The site considered here, on a bacterial ABM domain-containing protein, sets exposed hydrophobic side chains among acidic and basic ones, spread over a helix, strands and loops. An antibody Fv that covers the nonpolar surface must also accommodate charges of both signs, which are costly to remove from water unless they find a partner.

Target sequence: MSTRAAAIAVASTLSMLALPGSATAVESKMPFIRIAELEIDPAQLEAFKAAIAEGVEAAVRIEPKVLALYAVAERERPTHIRVFEIYADEQAYAQHIQTAHFRKFFESTLPMVVSRRLIDTVPVVLGAKP

Starting Fv sequence: VH: QVQLQESGPGLVKPSETLSLTCTVSGFSISKRPYHWVRQAPGKGLEWLGVILSEEDTIYNTPFTSRLTISVDTSKNQFSLKLSSVTAADTAVYYCARKYIGGLGHWGQGTLVTVSS VL: EIVLTQSPDFQSVTPKEKVTITCRASQSINHLLHWYQQKPDQSPKLLIKHASELLSGIPSRFSGSGSGTDFTLTINSLEAEDAATYYCQQQKSYPLTFGQGTKLEIK

Structure prediction before any mutation:
């Protein structure tokens, strides 16, 4: 089975390594941020919502580098789902798509998808309350 | 309106690779799932696989070792390659598109005969 | 994988008759069953989606019903142009699967 996951993606943890007494350059990792635009078969919309809720809950609980997963439906087109995803880095995303909970979500929901577009982004600002 | 058209050789020798292309007009193929379905003479419909993007394919179990579905978005085409064919692979091959509820758009089908 | 079994395999029918075709799924597929019509030497044509939703342009003599594992396609007052093979197909999970087909012929 050859599959490449539709991204569900999450944001950065800054980890700075500085050595005492040396002039060491400190690098911050850029968060990996993606928007997924999905259109879901209306007959499967409630099943899709349940599946993504389960997948998001598992990812946030299990994966410390999955920083945010927000799934919303367009008010006037409820079958049009938008997922905003923030990962600590690209490696966090690569690991996320290999997890058992992501694979369960992906395999169960793939037949429900009418259309899909993945939008790579760069941050302008990421604001959220603590 | 979406139109799909299969093209490729109608005759393939045993052990060789069957290769077909589906040309899509009316919509960009980068957004929708596209399917291959075949029908052996006098038989029912058999689903072969689906492609959503270059790296997102699912194949029916009997075909996982022999089937490749690919997409060329610049030509708005997707393709099927089936390796190591035998007479059992003689069929009409259809490309189809899912939109909402089922396979709503089908090509006309192309007969591929596997014969020496 | 989900197996769909149609009944009957073949039926010879008189114009104006009511025709009923059944499809049974090996496990629940909710409403995620579609019906196709295929006339000789033609591509399949989607008639009904989600068990009971008639597609635009399909005559109102066609109807579908059922959910879970048992589904029915009904043709009220058959017409000569309805001679074709009918397939059910599930969209619950990959691999997608079709029933074996039901061929209708006009007497």

Every statement about binding rests on a prediction of the interface, so structures and outcomes alike are computed rather than measured. Residues are numbered sequentially along each chain, not by an antibody numbering scheme. Each trial edits the best design so far, called the template, and is compared with it.

In the starting model, heavy-chain Arg32 and Asp56 form salt bridges with target Glu39 and Arg116, respectively, and light-chain His50 hydrogen-bonds to target Asp41. Heavy-chain Leu52 and Ile58 and light-chain Tyr94 gather around target Leu110.

## Trial 1: heavy-chain Ile100→Leu

Heavy-chain Ile100, in CDR-H3, rests against target Pro42 and Val114 and is exchanged for its isomer. Predicted affinity following Ile100→Leu turns out far lower, and the template is kept. The variant cannot be placed on the target with confidence, so its contacts are unknown. Because the two side chains match in size and are similarly hydrophobic, the loss suggests that the β-branched shape of isoleucine matters here.

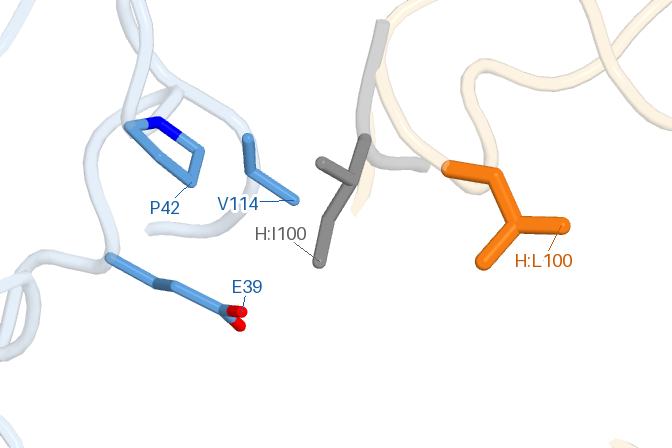
Heavy-chain Ile100→Leu, overlaid on the template's pose, with the old side chain in gray, the new one in orange, and target Glu39, Pro42 and Val114 in blue. Here and below, any dashes link polar atoms that lie close in one sampled model; the discussion ignores those that don't recur across predictions.

## Trial 2: heavy-chain Lys31→Gly

Heavy-chain Lys31, in CDR-H1, shares a backbone-to-backbone hydrogen bond with target Arg116. If Lys31→Gly is introduced, binding is predicted to improve, and this variant becomes the template. The hydrogen bond, which needs no side chain, survives, and heavy-chain Asp56 gains a contact with target Phe106. Removing a positive charge near target Arg116 and Arg117 may relieve repulsion, and added backbone freedom could also contribute.

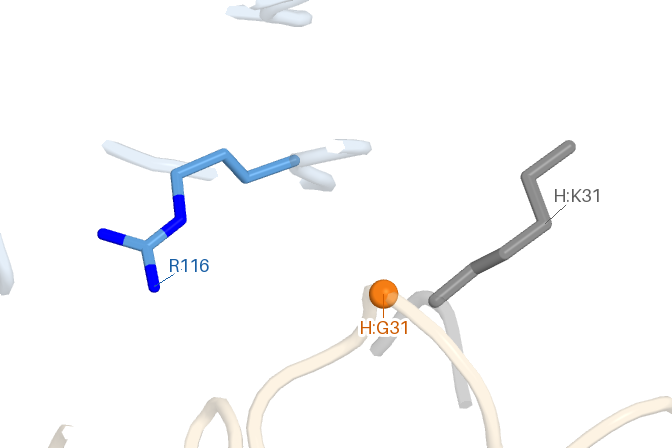
Heavy-chain Lys31→Gly beside target Arg116.

## Trial 3: heavy-chain Leu52→Asp/Ser53→Glu

In CDR-H2, heavy-chain Leu52 lies against target Leu110 and Arg116, while its neighbor Ser53 only grazes that arginine. The Leu52→Asp/Ser53→Glu variant is assessed here, and its predicted binding is far weaker than that of the template. No reliable pose emerges, and neither edit is kept. Acids might seem natural partners for arginine, but this loop already carries Glu54, Glu55 and Asp56. Crowded negative charge and lost hydrophobic packing are both plausible causes, and the paired edits do not separate them.

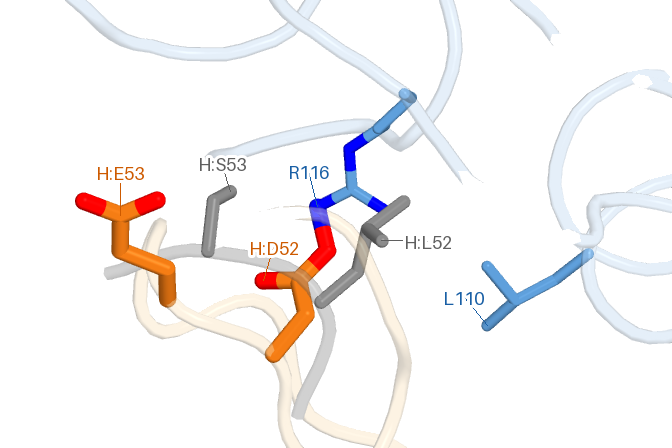
Heavy-chain Leu52→Asp/Ser53→Glu with target Leu110 and Arg116.

## Trial 4: light-chain Leu32→Arg

Light-chain Leu32, in CDR-L1, sits against target Gln44. With Leu32→Arg, the computed affinity falls sharply, and leucine stays. The model gives no dependable arrangement of the complex from which to read new contacts. A long, charged side chain may be hard to fit and to solvate where a compact nonpolar one meets the target loop.

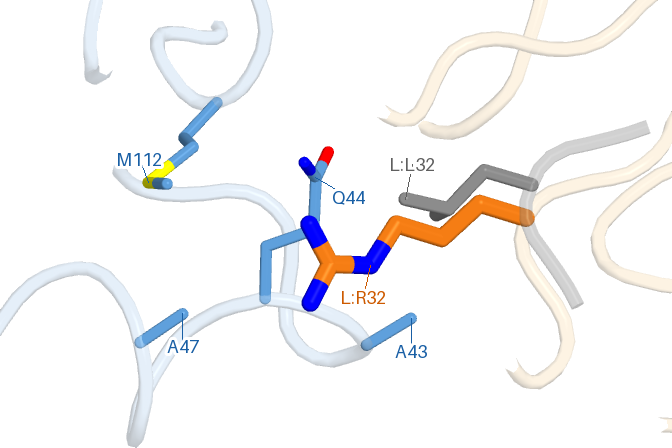
Light-chain Leu32→Arg with target Ala43, Gln44, Ala47 and Met112.

## Trial 5: heavy-chain Gly31→Glu/Glu55→Tyr

Heavy-chain Gly31 holds the backbone hydrogen bond to target Arg116, and heavy-chain Glu55, in CDR-H2, brushes target Ala6 and Ala7. In the Gly31→Glu/Glu55→Tyr variant, the modelled interaction is preserved at about the same strength, and the template is unchanged. Glu31 keeps the hydrogen bond and adds packing against target Arg117, whereas Tyr55 finds no lasting contact. Glycine therefore seems not to be essential at position 31, although the two edits could have offsetting effects.

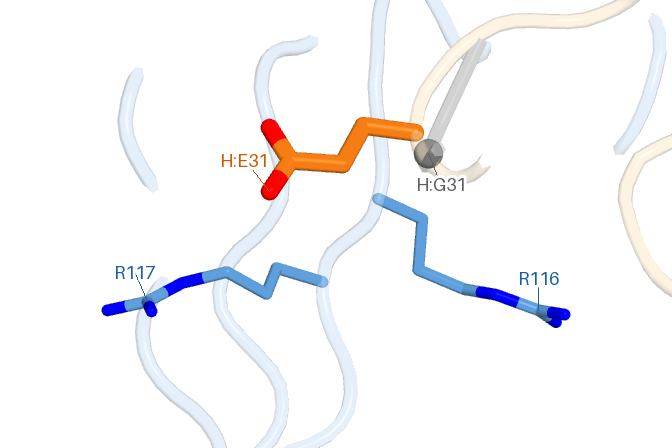
Heavy-chain Gly31→Glu with target Arg116 and Arg117.

## Trial 6: heavy-chain Glu55→Asp

This edit shortens heavy-chain Glu55, which skims target Ala6 and Ala7, while retaining its charge. Predicted affinity following Glu55→Asp turns out essentially unchanged, and glutamate remains. Asp55 makes similarly faint contact, now with target Ala7 and Ile8. These nonpolar residues near the target's N-terminus offer an acid no charged partner, which may be why its length matters little.

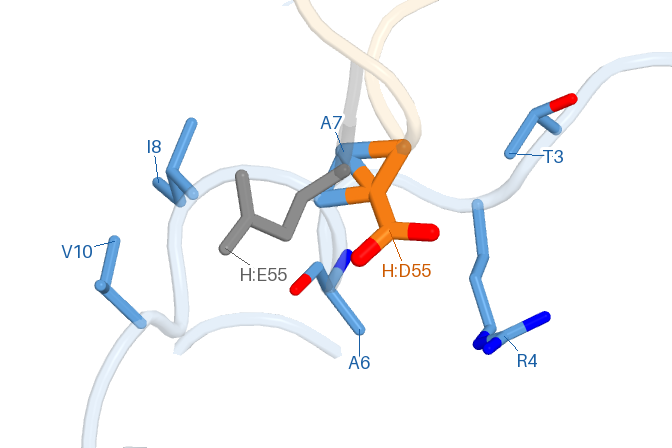
Heavy-chain Glu55→Asp with N-terminal target residues including Ala6, Ala7 and Ile8.

## Trial 7: light-chain Gln91→Ser

Light-chain Gln91, in CDR-L3, makes only marginal contact with target Gln44 and Pro111. If Gln91→Ser is introduced, binding is expected to improve, and the edit is carried forward. Ser91 touches the same residues just as lightly, so the contacts do not explain the gain. A smaller polar side chain may simply leave its neighbors more room to settle.

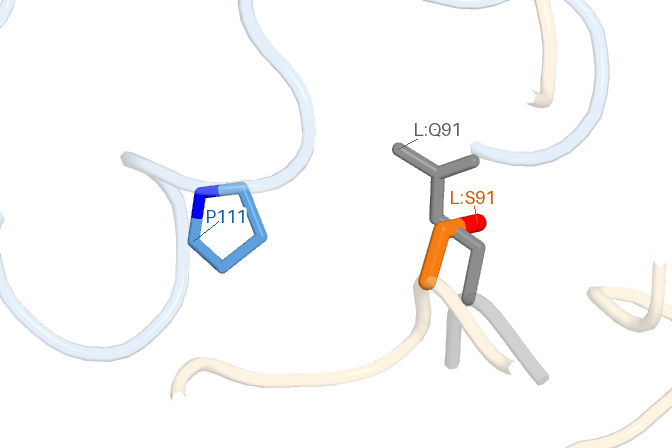
Light-chain Gln91→Ser near target Pro111.

## Trial 8: heavy-chain Pro33→Phe

Heavy-chain Pro33, in CDR-H1, just reaches target Val113 and Val114. For the Pro33→Phe variant, computed binding is weaker than that of the template, and the edit is dropped. Phe33 does pack against target Leu110 and Val113, but the backbone of heavy-chain Gly101 loses its hydrogen bond to target Asp41. The bulky, rigid ring may gain its local contacts at the cost of displacing CDR-H3 from the target.

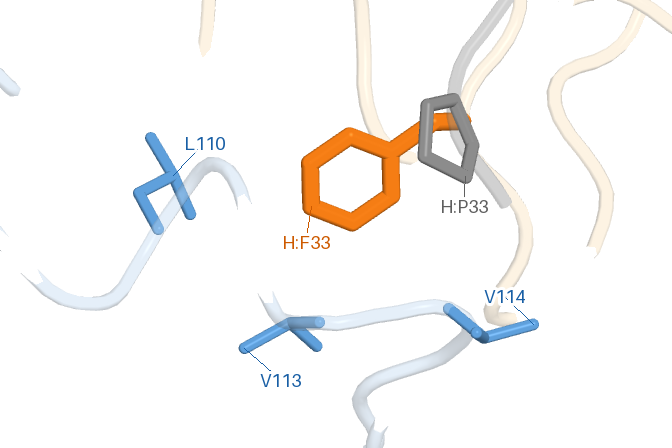
Heavy-chain Pro33→Phe with target Leu110, Val113 and Val114.

## Trial 9: heavy-chain Tyr99→Glu

Heavy-chain Tyr99 lies in CDR-H3 but has no persistent contact with the target. With Tyr99→Glu, the predicted affinity rises, and the variant becomes the template. Glu99 has no persistent contact either, so direct interactions cannot account for the result. An indirect effect on loop conformation or charge balance is possible, since the position lies between heavy-chain Lys98 and Ile100.

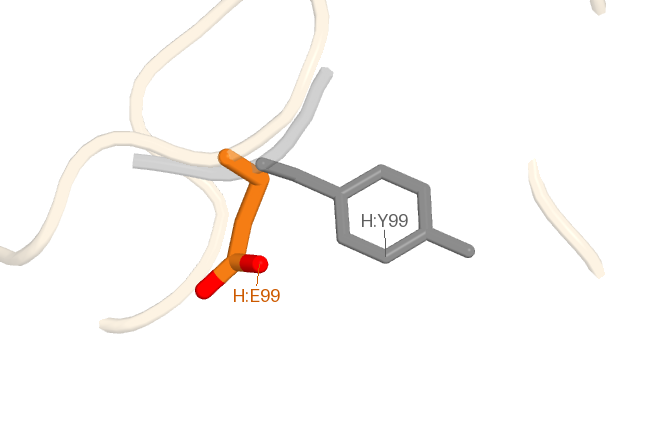
Heavy-chain Tyr99→Glu, with no target residue near enough to be drawn.

## Trial 10: heavy-chain Leu52→Gln

In the current template, heavy-chain Leu52 leans on target Arg116. In the Leu52→Gln variant, the predicted interaction is weakened, and leucine is retained. Gln52 makes only glancing contact with target Leu110, Val113 and Arg116. Arginine has an aliphatic stem as well as a charged tip, and leucine probably packs against it better than a polar amide does. This reading also fits the loss in trial 3, where aspartate occupies the position.

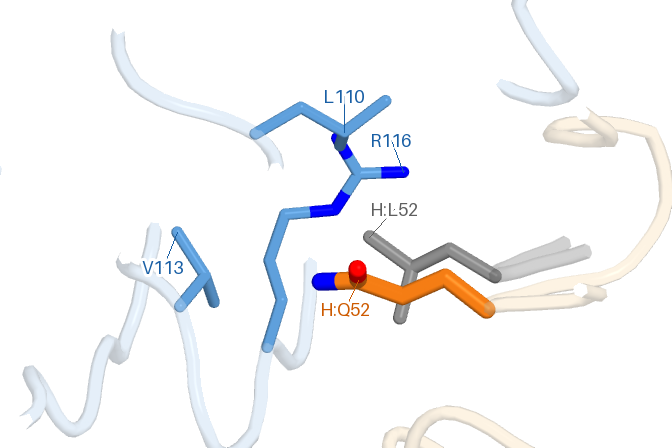
Heavy-chain Leu52→Gln with target Leu110, Val113 and Arg116.

## Trial 11: heavy-chain Glu55→Gly

Here the side chain of heavy-chain Glu55, in light contact with target Ala6 and Ala7, is removed altogether. Computed affinity following Glu55→Gly turns out about the same, and the template stands. Gly55 makes no stable contact with the target. Taken with the aspartate and tyrosine variants, this suggests a peripheral position that contributes little to the interface.

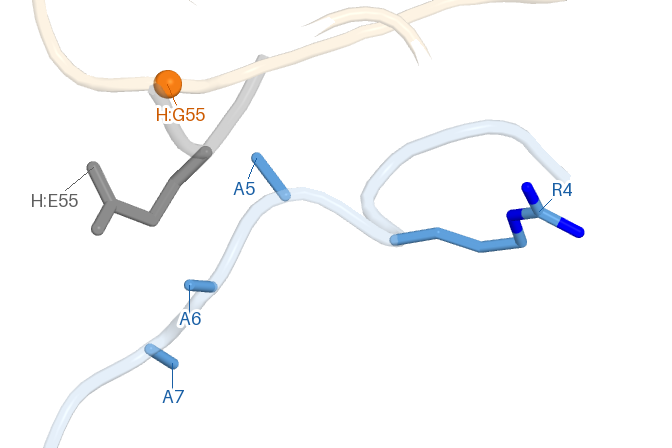
Heavy-chain Glu55→Gly with target Arg4, Ala5, Ala6 and Ala7.

## Trial 12: heavy-chain Ile100→Trp/light-chain Ser93→Gly

Heavy-chain Ile100 covers target Pro42 and Val114, and light-chain Ser93, in CDR-L3, sits at the fringe of target Pro111. If Ile100→Trp/Ser93→Gly is introduced, binding is predicted to weaken greatly, and neither edit is adopted. The variant has no trustworthy pose. The large indole may disturb the fit, or glycine may loosen CDR-L3, but this trial alone cannot assign the loss to either.

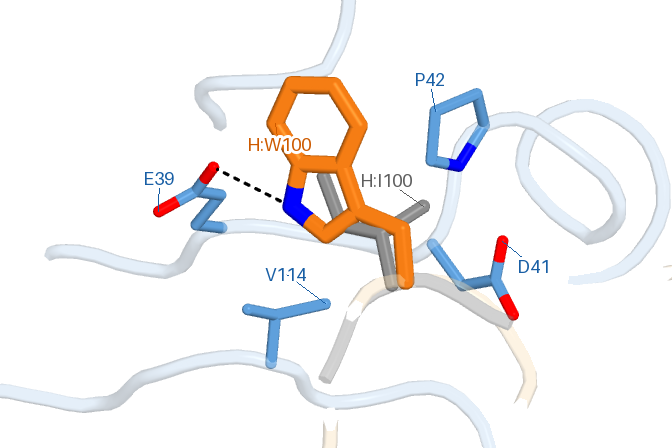
Heavy-chain Ile100→Trp in the paired variant, with target Glu39, Asp41, Pro42 and Val114.

## Trial 13: heavy-chain Ile100→Trp

Tryptophan again replaces the isoleucine that meets target Pro42 and Val114, now with light-chain Ser93 intact. It is Ile100→Trp alone that is assessed, and its predicted binding is far weaker than that of the template, which is kept. This edit is thus sufficient for a large loss. Trp100 contacts target Glu39, Pro42 and Val114, and heavy-chain Lys98 gains a hydrogen bond to the backbone of target Pro111. However, the bond from heavy-chain Gly101 to target Asp41 disappears, as in trial 8, suggesting that the ring keeps the loop from seating closely.

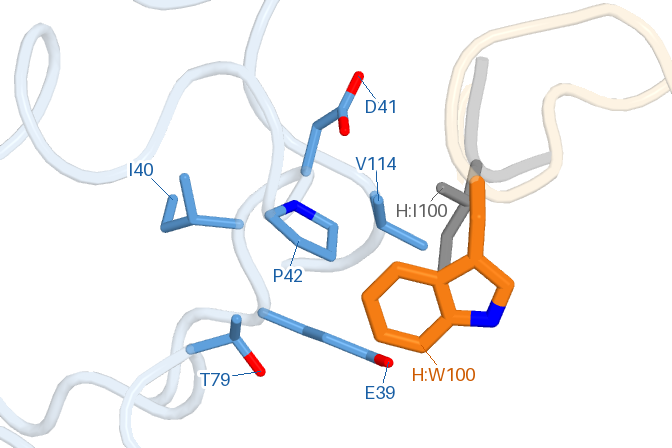
Heavy-chain Ile100→Trp with target residues including Glu39, Asp41, Pro42 and Val114.

## Trial 14: heavy-chain Ile100→Arg

This edit places a flexible, basic side chain where heavy-chain Ile100 packs against target Pro42 and Val114, close to the acidic Glu39. With Ile100→Arg, the modelled affinity falls steeply, and isoleucine stays. Arg100 keeps the packing, forms a salt bridge with target Glu39 and hydrogen-bonds to target Thr79, while heavy-chain Lys98 gains a salt bridge with target Asp41. These apparently favorable contacts do not explain the loss. Burying charge may cost more than the new pairs return, and the leucine, tryptophan and arginine results together point to a need for isoleucine's particular shape.

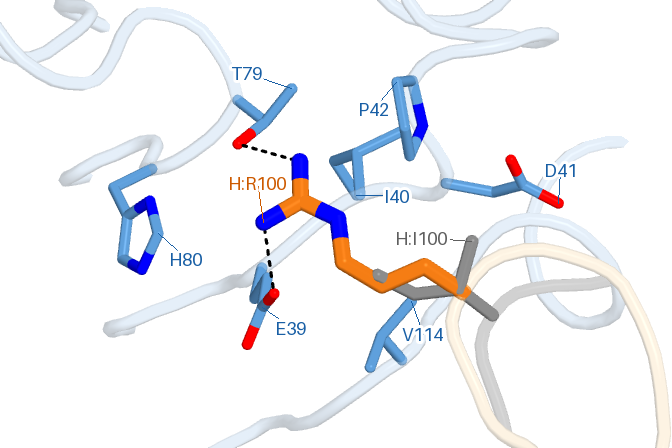
Heavy-chain Ile100→Arg with target residues including Glu39, Asp41, Pro42, Thr79 and Val114.

## Trial 15: heavy-chain Pro33→Leu/light-chain His31→Ile

Heavy-chain Pro33 scarcely meets target Val113 and Val114, and light-chain His31, in CDR-L1, has no consistent partner on the target. In the Pro33→Leu/His31→Ile variant, the predicted interaction is strengthened, and both edits are kept. The pose shifts, with Leu33 packing against target Leu110 and Val113 and Ile31 against target Ala43. Leucine reaches the same patch as phenylalanine does in trial 8 and, being smaller and more flexible, may fit with less disruption. Neither edit is tested alone, however, so the gain belongs to the pair.

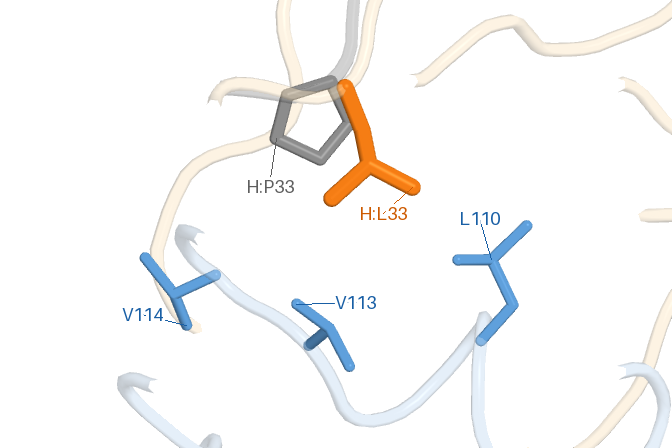
Heavy-chain Pro33→Leu with target Leu110, Val113 and Val114.

## The resulting design and the target's preferences

The best design is the variant from trial 15, which is predicted to bind far better than the start. It carries heavy-chain Lys31→Gly/Pro33→Leu/Tyr99→Glu and light-chain His31→Ile/Gln91→Ser.

Final Fv sequence: VH: QVQLQESGPGLVKPSETLSLTCTVSGFSISGRLYHWVRQAPGKGLEWLGVILSEEDTIYNTPFTSRLTISVDTSKNQFSLKLSSVTAADTAVYYCARKEIGGLGHWGQGTLVTVSS VL: EIVLTQSPDFQSVTPKEKVTITCRASQSINILLHWYQQKPDQSPKLLIKHASELLSGIPSRFSGSGSGTDFTLTINSLEAEDAATYYCQQSKSYPLTFGQGTKLEIK

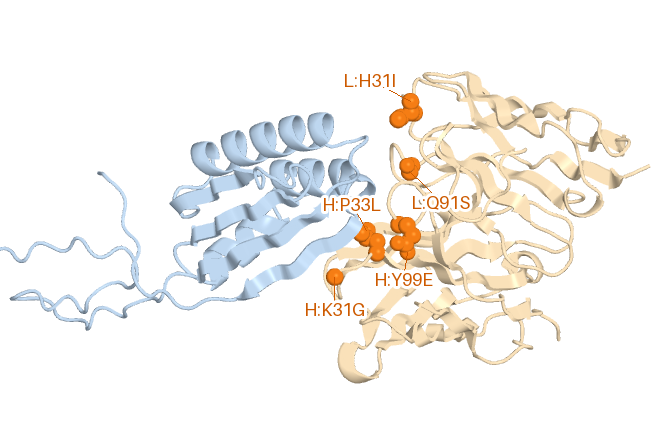
The whole final complex, with the target in pale blue, the binder in pale orange and the side chains that differ from the start as orange spheres.

The predictions favor a core of medium-sized aliphatic side chains. In the heavy chain, these are Ile100 on target Pro42 and Val114, Leu52 on Arg116, Leu33 on Leu110 and Val113, and Ile58 on Phe106 and Leu110. Light-chain Ile31 and Leu32 cover target Ala43 and Gln44, and light-chain Tyr94 extends the packing over target Leu110 and Pro111.

Polar contacts surround this core, many of them through backbone atoms. Target Arg116 pairs with heavy-chain Asp56 and the Gly31 backbone, and target Asp41 with light-chain His50 and the heavy-chain Gly101 backbone. Heavy-chain Arg32 and Lys98 hydrogen-bond to the backbones of target Val114 and Pro111, respectively. Apart from position 31, these polar partners are never edited, so their importance is inferred from the model alone.

At the margins, the predictions prefer glycine to lysine at heavy-chain 31, glutamate to tyrosine at heavy-chain 99 and serine to glutamine at light-chain 91, while heavy-chain 55 tolerates every residue tried. They disfavor polar residues at heavy-chain 52, arginine at light-chain 32, phenylalanine at heavy-chain 33 and each tested replacement of heavy-chain Ile100. Extra bulk or charge in the core is predicted to be costly even when it adds contacts.